# Tuning a nanobody against a cupin, mutant by mutant

Target cupin sequence: MEITIKQLDEKEFHKLGIKNWPIWEKEISKFSWNYENEEQCYFIEGDATVLAKGNIYKIKKGDFVIFPKGLSTRWVILEPVKKHYKM

Starting nanobody (VHH) sequence: EVKLVESGGGLVQPGGSLRLSCAASGGVSSDDDGGWYRQTPGKQRDLVADIDGDGDTAYGDSVKGRFTISRDNTKNTVYLQMNSLKPEDTAVYYCARTRIAYSGWEPDGPDYWGQGTQVTVSS

Predicted complex (target, then binder):
Amino acid sequence: MEITIKQLDEKEFHKLGIKNWPIWEKEISKFSWNYENEEQCYFIEGDATVLAKGNIYKIKKGDFVIFPKGLSTRWVILEPVKKHYKM
Amino acid sequence: EVKLVESGGGLVQPGGSLRLSCAASGGVSSDDDGGWYRQTPGKQRDLVADIDGDGDTAYGDSVKGRFTISRDNTKNTVYLQMNSLKPEDTAVYYCARTRIAYSGWEPDGPDYWGQGTQVTVSS
């Protein structure tokens, strides 16, 4: 049960239909989030830091990220973030 | 008012060790999160180690196995033991404390930051 962070090529990006996914935005903040369901995310603005299972993950603009079902996280956002998401 | 003072930085050869301390005064709680960040010129502060109020730790991939964060609540101090130091670890190290204000998607309480301590790893 781990966070997946990867880069998508253009073909993968279009195949997933990410531009049609809803957008989430968050200001500078720190918060907890528990994933009851898997969430797929594509980051379009800003950097985010996520703590899970003893690991610190660095997420940046252009990253495609999968948060698995059942994961408990803490988020640290030091600049405004915008992402597409699909649950 | 919460005041954080970092100490323990300095110049060290590759492979060496340093222990950073972050002493807090002015009303911190044992439930507050403690974290160590590092920053190189032109870059954002990068969280490298975190310890929560329950003592649970988290580490960045580049320091895992080499750095150990710990806390001593009787001294209101958070420590960072840095072993097997590399030139890439050269940075200003900042400690931060966050007062507990979790509510899911709501913002946490205010962050408090120290003034930073320089760590230089050079052959």
């Amino acid at each position: 049960m781990e966070i997946t962070i990867k880069q998508l090529d253009e073909k993968e990006f279009h195949k997933l239909g990410i531009k049609n996914w809803p957008i989430w935005e968050k200001e500078i903040s720190k918060f907890s989030w528990n994933y009851e369901n898997e969430e797929q995310c594509y980051f379009i603005e800003g950097d985010a830091t996520v703590l899970a299972k003893g690991n610190i993950y660095k997420i940046k603009k252009g990253d495609f990220v999968i948060f698995p079902k059942g994961l408990s996280t803490r988020w640290v956002i030091l600049e405004p973030v915008k992402k597409h998401y699909k649950m | 008012e919460v005041k954080l003072v970092e100490s323990g930085g300095g110049l060290v050869q590759p492979g060496g060790s340093l222990r950073l301390s972050c002493a807090a005064s002015g009303g911190v709680s044992s439930d507050d999160d403690g974290g160590w960040y590092r920053q190189t010129p032109g870059k954002q502060r990068d969280l490298v180690a975190d310890i929560d109020g329950d003592g649970d730790t988290a580490y960045g991939d580049s320091v895992k196995g080499r750095f150990t964060i710990s806390r001593d609540n009787t001294k209101n101090t958070v420590y960072l033991q840095m072993n097997s130091l590399k030139p890439e670890d050269t940075a200003v190290y900042y400690c931060a404390r966050t007062r507990i204000a979790y509510s899911g998607w709501e913002p946490d309480g205010p962050d408090y930051w120290g003034q930073g301590t320089q760590v230089t790893v050079s052959s």

Numbering runs sequentially along each chain rather than following an antibody scheme. All structures and binding outcomes here were predicted by computer, not measured.

The site lay mostly on the target's strands. Target R74 formed salt bridges with binder D33 and D50, target K30 with binder D111, and target K58 with binder D46. Binder L47 rested against target T49, L51 and I56, while binder W105 met target W33.

## 1. E106M

Binder E106, in CDR3, only grazed target K30 and F31. The E106M mutant was classified as affinity-reducing in the prediction. Methionine kept just a faint contact with F31, so glutamate may have offered a weak attraction to K30.

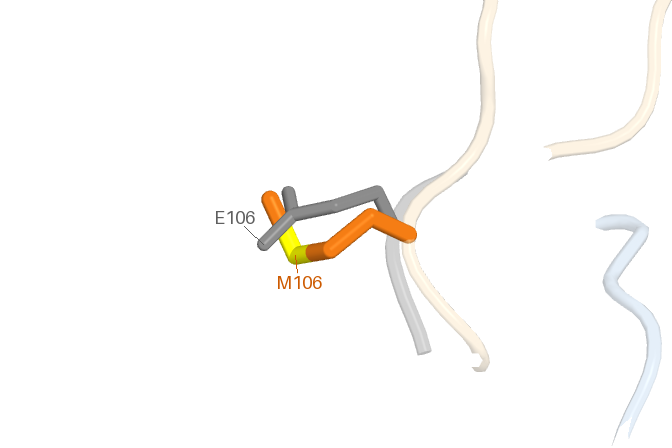
E106M, with the old side chain gray and the new one orange; target residues, otherwise blue, are too distant to appear. Here and below, any dashes link polar atoms that lie close in one sampled model; the text goes by what most predictions agree on, which may be fewer bonds.

## 2. Y102A

Binder Y102, in CDR3, had no stable contact with the target. With Y102A, the binder was predicted to grip better, and this became the running best. Alanine made no lasting contact either, but binder P107 now leaned on target K30. Removing the bulky ring may have let the loop settle differently.

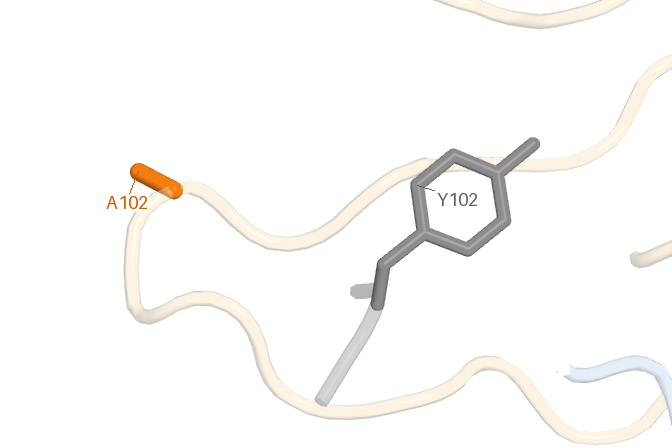
Y102A, with the old binder overlaid on the new pose and no target residue near enough to draw.

## 3. Y59D and T98S

Binder Y59, in CDR2, formed backbone hydrogen bonds with target G54 and I56, and T98, in CDR3, hydrogen-bonded to target K30. Together the mutations sent predicted binding far below the running best. No reliable pose emerged, and the loss could not be assigned to either mutation alone.

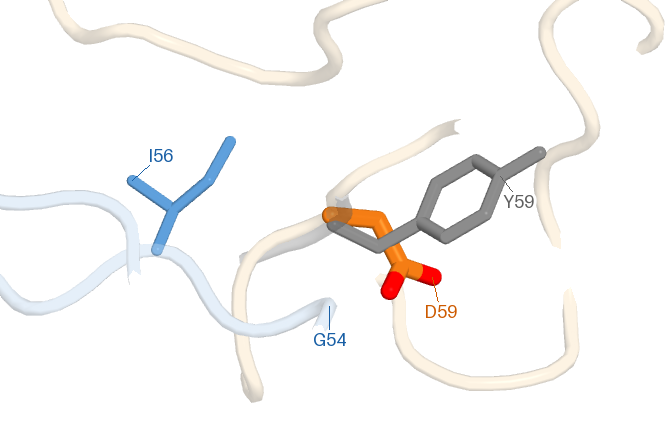
Y59D overlaid on the earlier pose, with target G54 and I56.

## 4. E106D

Binder E106 now brushed target K30, F31 and S32. The computed classification for E106D was affinity-reducing. Aspartate skimmed only K30, against which binder W105 packed in place of P107. Negative charge alone was apparently insufficient, and glutamate's length may have mattered.

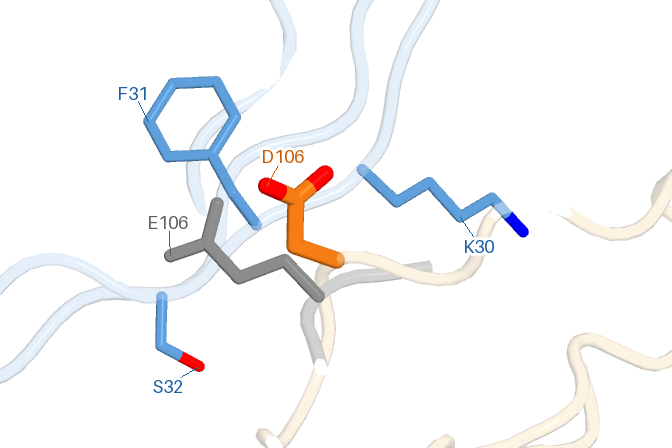
E106D with target K30, F31 and S32.

## 5. D33Q

Binder D33, in CDR1, formed a salt bridge with target R74. With D33Q, the modelled grip was about the same, and the mutation was not kept. Glutamine only grazed target K30 and R74, suggesting that this bridge was dispensable.

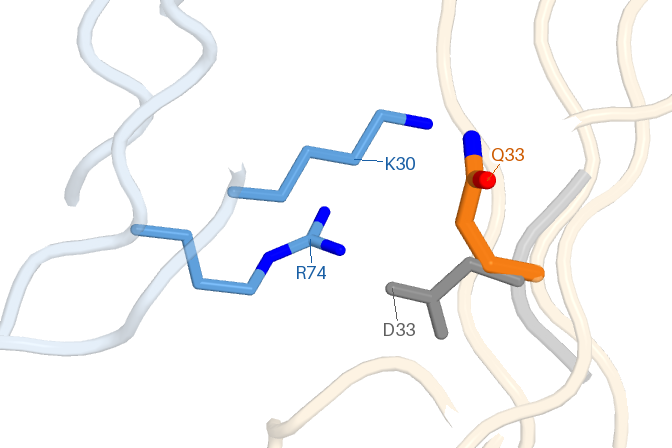
D33Q with target K30 and R74.

## 6. D33K

D33K reversed the charge of the same binder residue facing target R74. Predicted binding fell sharply against the running best, and no dependable pose was found. A position that tolerated a neutral residue probably could not accept a positive one so near target R74 and K30.

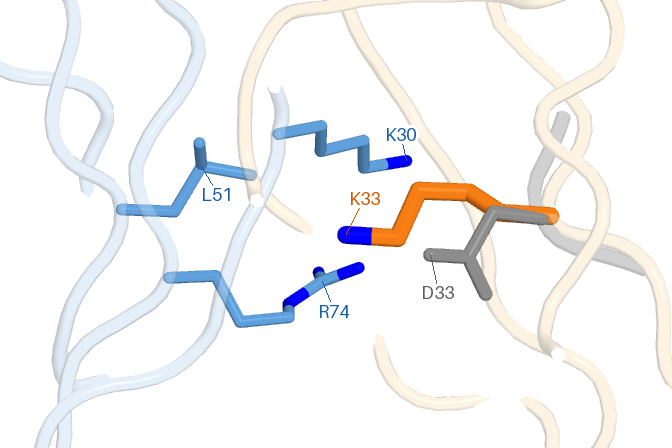
D33K overlaid on the earlier pose, with target K30, L51 and R74.

## 7. D50T

Binder D50, in CDR2, lay against target L51 and formed the other salt bridge to R74. D50T was predicted to be strongly affinity-reducing. Threonine still touched L51, but the bridge disappeared, as did binder L47's contact with L51. This acid appeared to matter much more than D33.

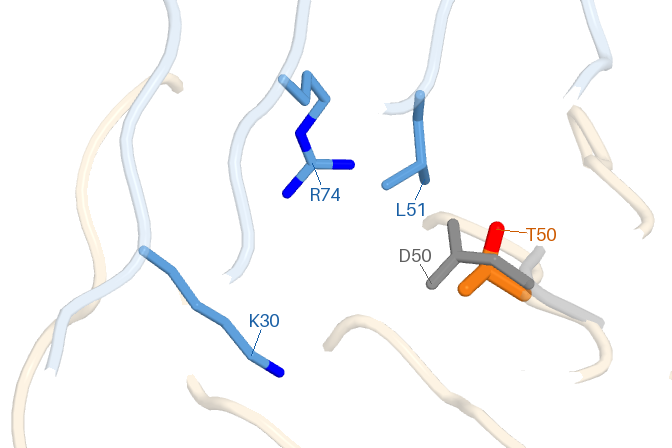
D50T with target K30, L51 and R74.

## 8. E106F

E106F put an aromatic ring where the binder's glutamate had skimmed target K30, F31 and S32. This mutant was predicted to grip worse. Phenylalanine scarcely reached K30 and F31, and binder P107 lost its packing against K30. The ring seemingly gained nothing to offset the loss of a long, acidic side chain.

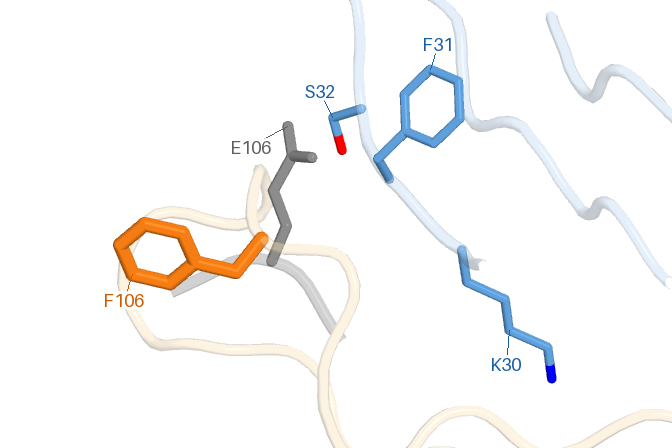
E106F with target K30, F31 and S32.

## 9. D50Y

D50Y replaced the binder aspartate that contacted target L51 and R74. Computed binding dropped far below the running best. Without a trustworthy pose the cause was uncertain, but tyrosine lacked the charge for a salt bridge and may also have been too large.

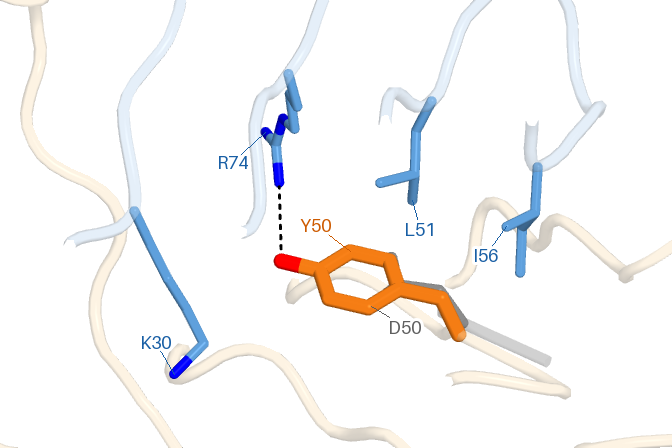
D50Y with target K30, L51, I56 and R74.

## 10. A58K

Binder A58, in CDR2, nestled against target G54 and I56. The prediction classed A58K as strongly affinity-reducing, and the binder could not be placed reliably. A long, positive side chain probably fitted poorly in a tight spot near target R74.

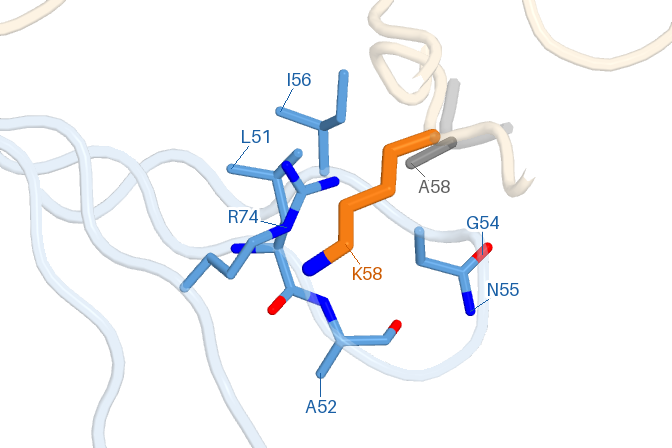
A58K overlaid on the earlier pose, with target residues including L51, G54, I56 and R74.

## 11. A102P and G104P

Neither A102 nor G104, in the binder's CDR3, touched the target consistently. With A102P and G104P, the binder was predicted to grip better, and both joined Y102A in the running best.

P102 only grazed target S32, whereas P104 packed against target F31 and W33 and made a backbone hydrogen bond to K26. Binder I100 gained packing against target K30 and F31, and binder A101 paired its backbone with that of K30. Meanwhile, K30 lost its hydrogen bond with binder T98 and its packing with P107. Proline restricts backbone motion, so the pair may have held the loop in a shape that suited this strand, though neither was tested alone.

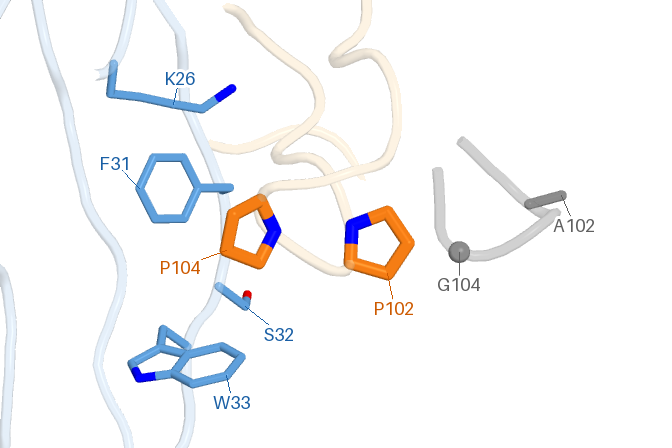
A102P and G104P, with the old binder overlaid on the new pose beside target K26, F31, S32 and W33.

## 12. P104L

Binder P104 engaged target K26, F31 and W33. P104L took predicted binding steeply down from the running best. Leucine lost those contacts and merely brushed target S32, suggesting that proline's shape mattered more than hydrophobicity alone.

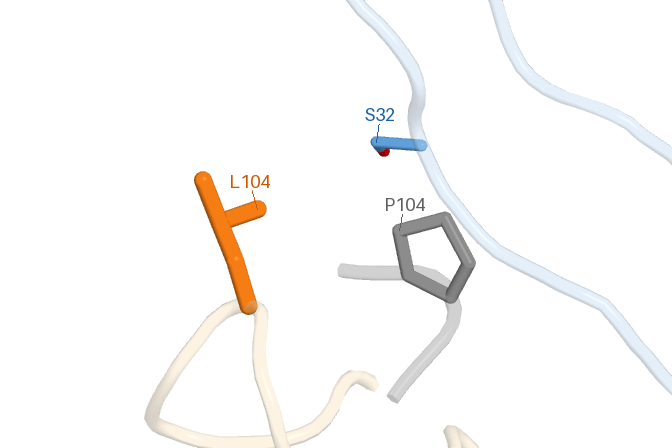
P104L, with the old binder overlaid on the new pose beside target S32.

## 13. Y59N

Binder Y59 paired its backbone with target G54 and I56. Y59N was classified as affinity-reducing in the model. Both bonds survived, but binder framework residue K64 lost its hydrogen bond to the G54 backbone. Tyrosine may have helped to position that neighbour.

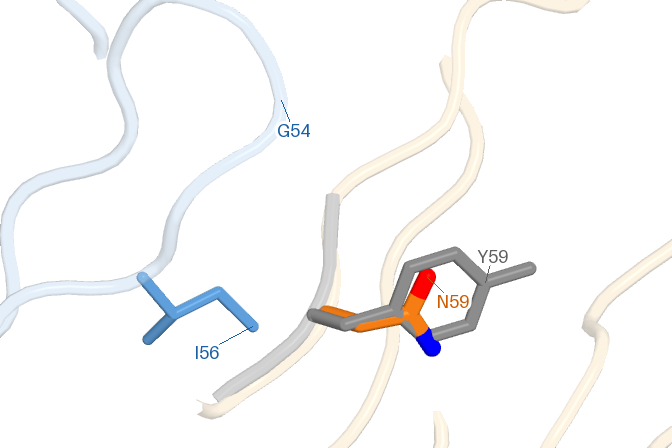
Y59N with target G54 and I56.

## 14. D108Q

Binder D108, in CDR3, hydrogen-bonded to the backbone of target K30. With D108Q, the predicted grip improved, and the mutation was carried forward. Glutamine kept that bond, and binder T98 regained its hydrogen bond to K30. The longer, neutral side chain may have allowed a better arrangement around the lysine.

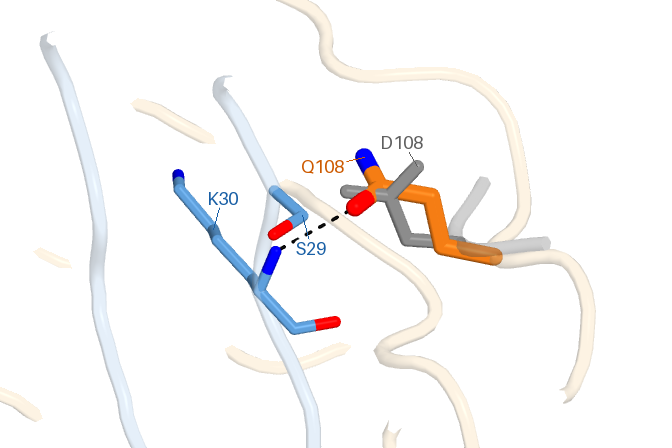
D108Q with target S29 and K30.

## 15. D50P

Binder D50 still rested on target L51 and paired with R74. D50P left modelled binding far below the running best, with no credible pose. As with threonine and tyrosine, the missing charge was a likely cause, and proline may also have distorted the backbone.

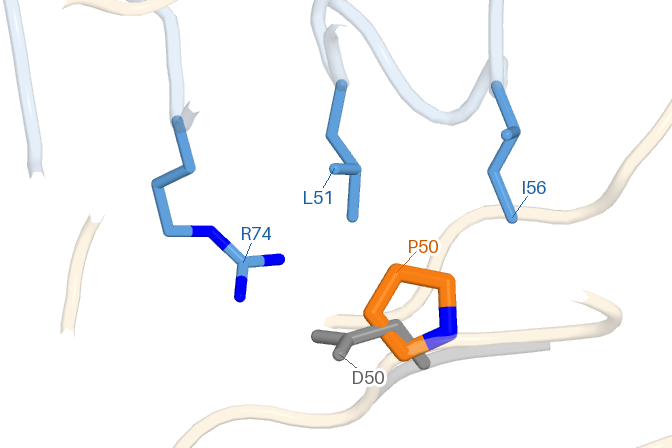
D50P overlaid on the earlier pose, with target L51, I56 and R74.

## 16. S103M

Binder S103, in CDR3, lightly touched target F31 and S32. S103M was predicted to be affinity-neutral and was not kept. Methionine packed against target W33, but the added contact brought no evident benefit.

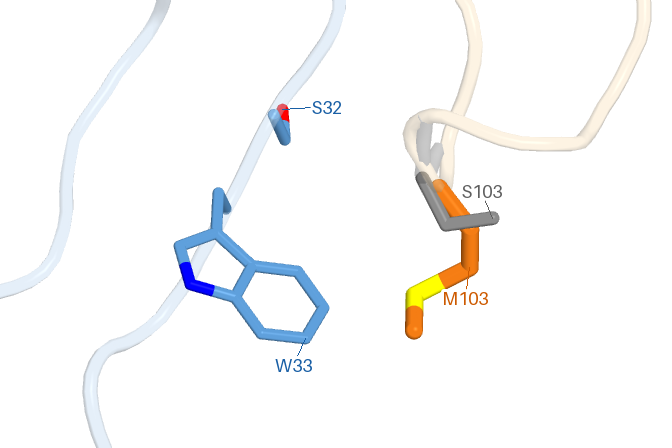
S103M with target S32 and W33.

## 17. Y59W

Y59W enlarged the binder residue whose backbone bonded to target G54 and I56. With it, the binder was expected to grip worse. The backbone bonds held and binder I100 gained contact with target S32, but binder K64 again lost its bond to G54. Since a smaller and a larger residue shared this defect, tyrosine's particular fit probably mattered.

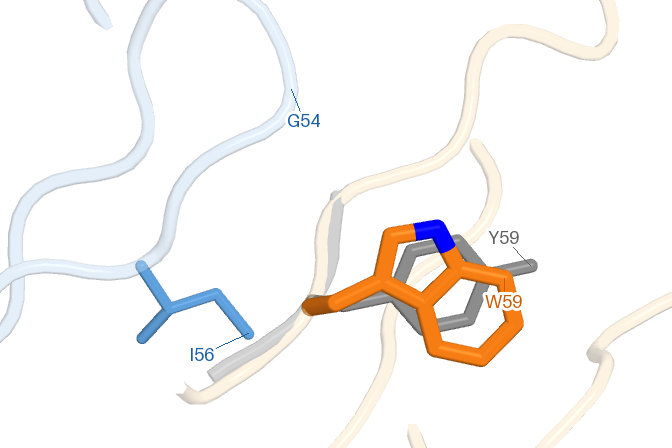
Y59W with target G54 and I56.

## 18. T98Q

Binder T98 both hydrogen-bonded to and lay against target K30. T98Q left predicted binding flat against the running best and was not kept. Glutamine retained only the packing, while K30 gained a hydrogen bond from binder Q108 and packing from D111, which may have compensated. Binder A58 also traded contact with target L51 for N55.

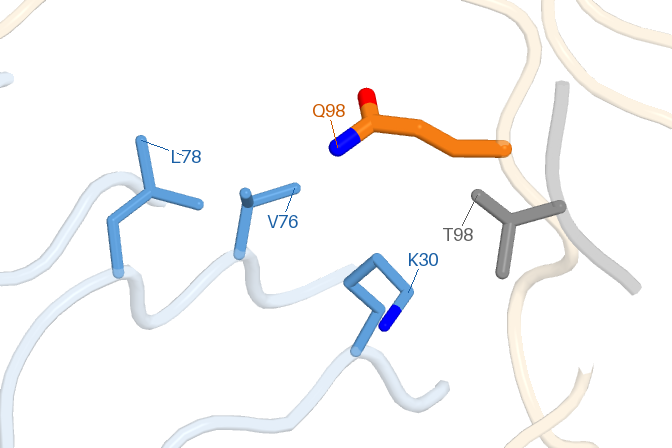
T98Q with target K30, V76 and L78.

## The resulting design and its lessons

The best design carried Y102P (by way of Y102A), G104P and D108Q, and was predicted to bind far better than the start, with a confidently modelled interface.

Final sequence: EVKLVESGGGLVQPGGSLRLSCAASGGVSSDDDGGWYRQTPGKQRDLVADIDGDGDTAYGDSVKGRFTISRDNTKNTVYLQMNSLKPEDTAVYYCARTRIAPSPWEPQGPDYWGQGTQVTVSS

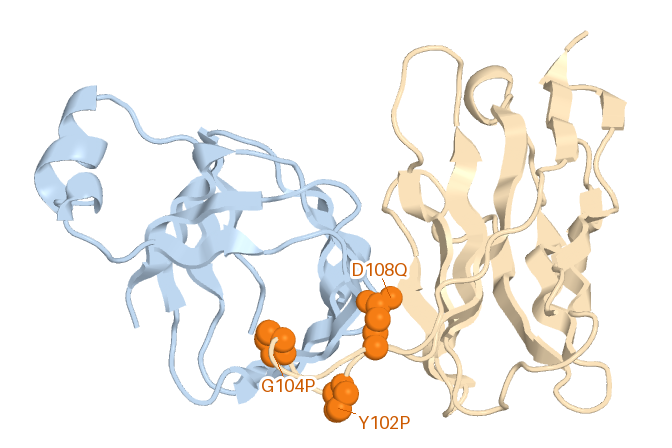
The final complex, with the target pale blue, the binder pale orange and the side chains that differ from the start as orange spheres.

Against this target, the predictions favored a binder anchored through CDR2: aspartate at 50 to pair with target R74, a small alanine at 58, and tyrosine at 59, where the backbone bonded to target G54 and I56. Binder D46, L47, W105 and D111 also made contacts in both the first and final designs, but were never varied.

In CDR3, the predictions favored prolines at 102 and 104, the latter against target F31 and W33, along with glutamate at 106 and glutamine at 108 near target K30. Glutamine at binder position 33 or 98 and methionine at 103 were tolerated without gain.

The changes to avoid most, by these predictions, were losing the acid at binder position 50, placing lysine at 33 or 58 near target R74, and exchanging the proline at 104 for leucine.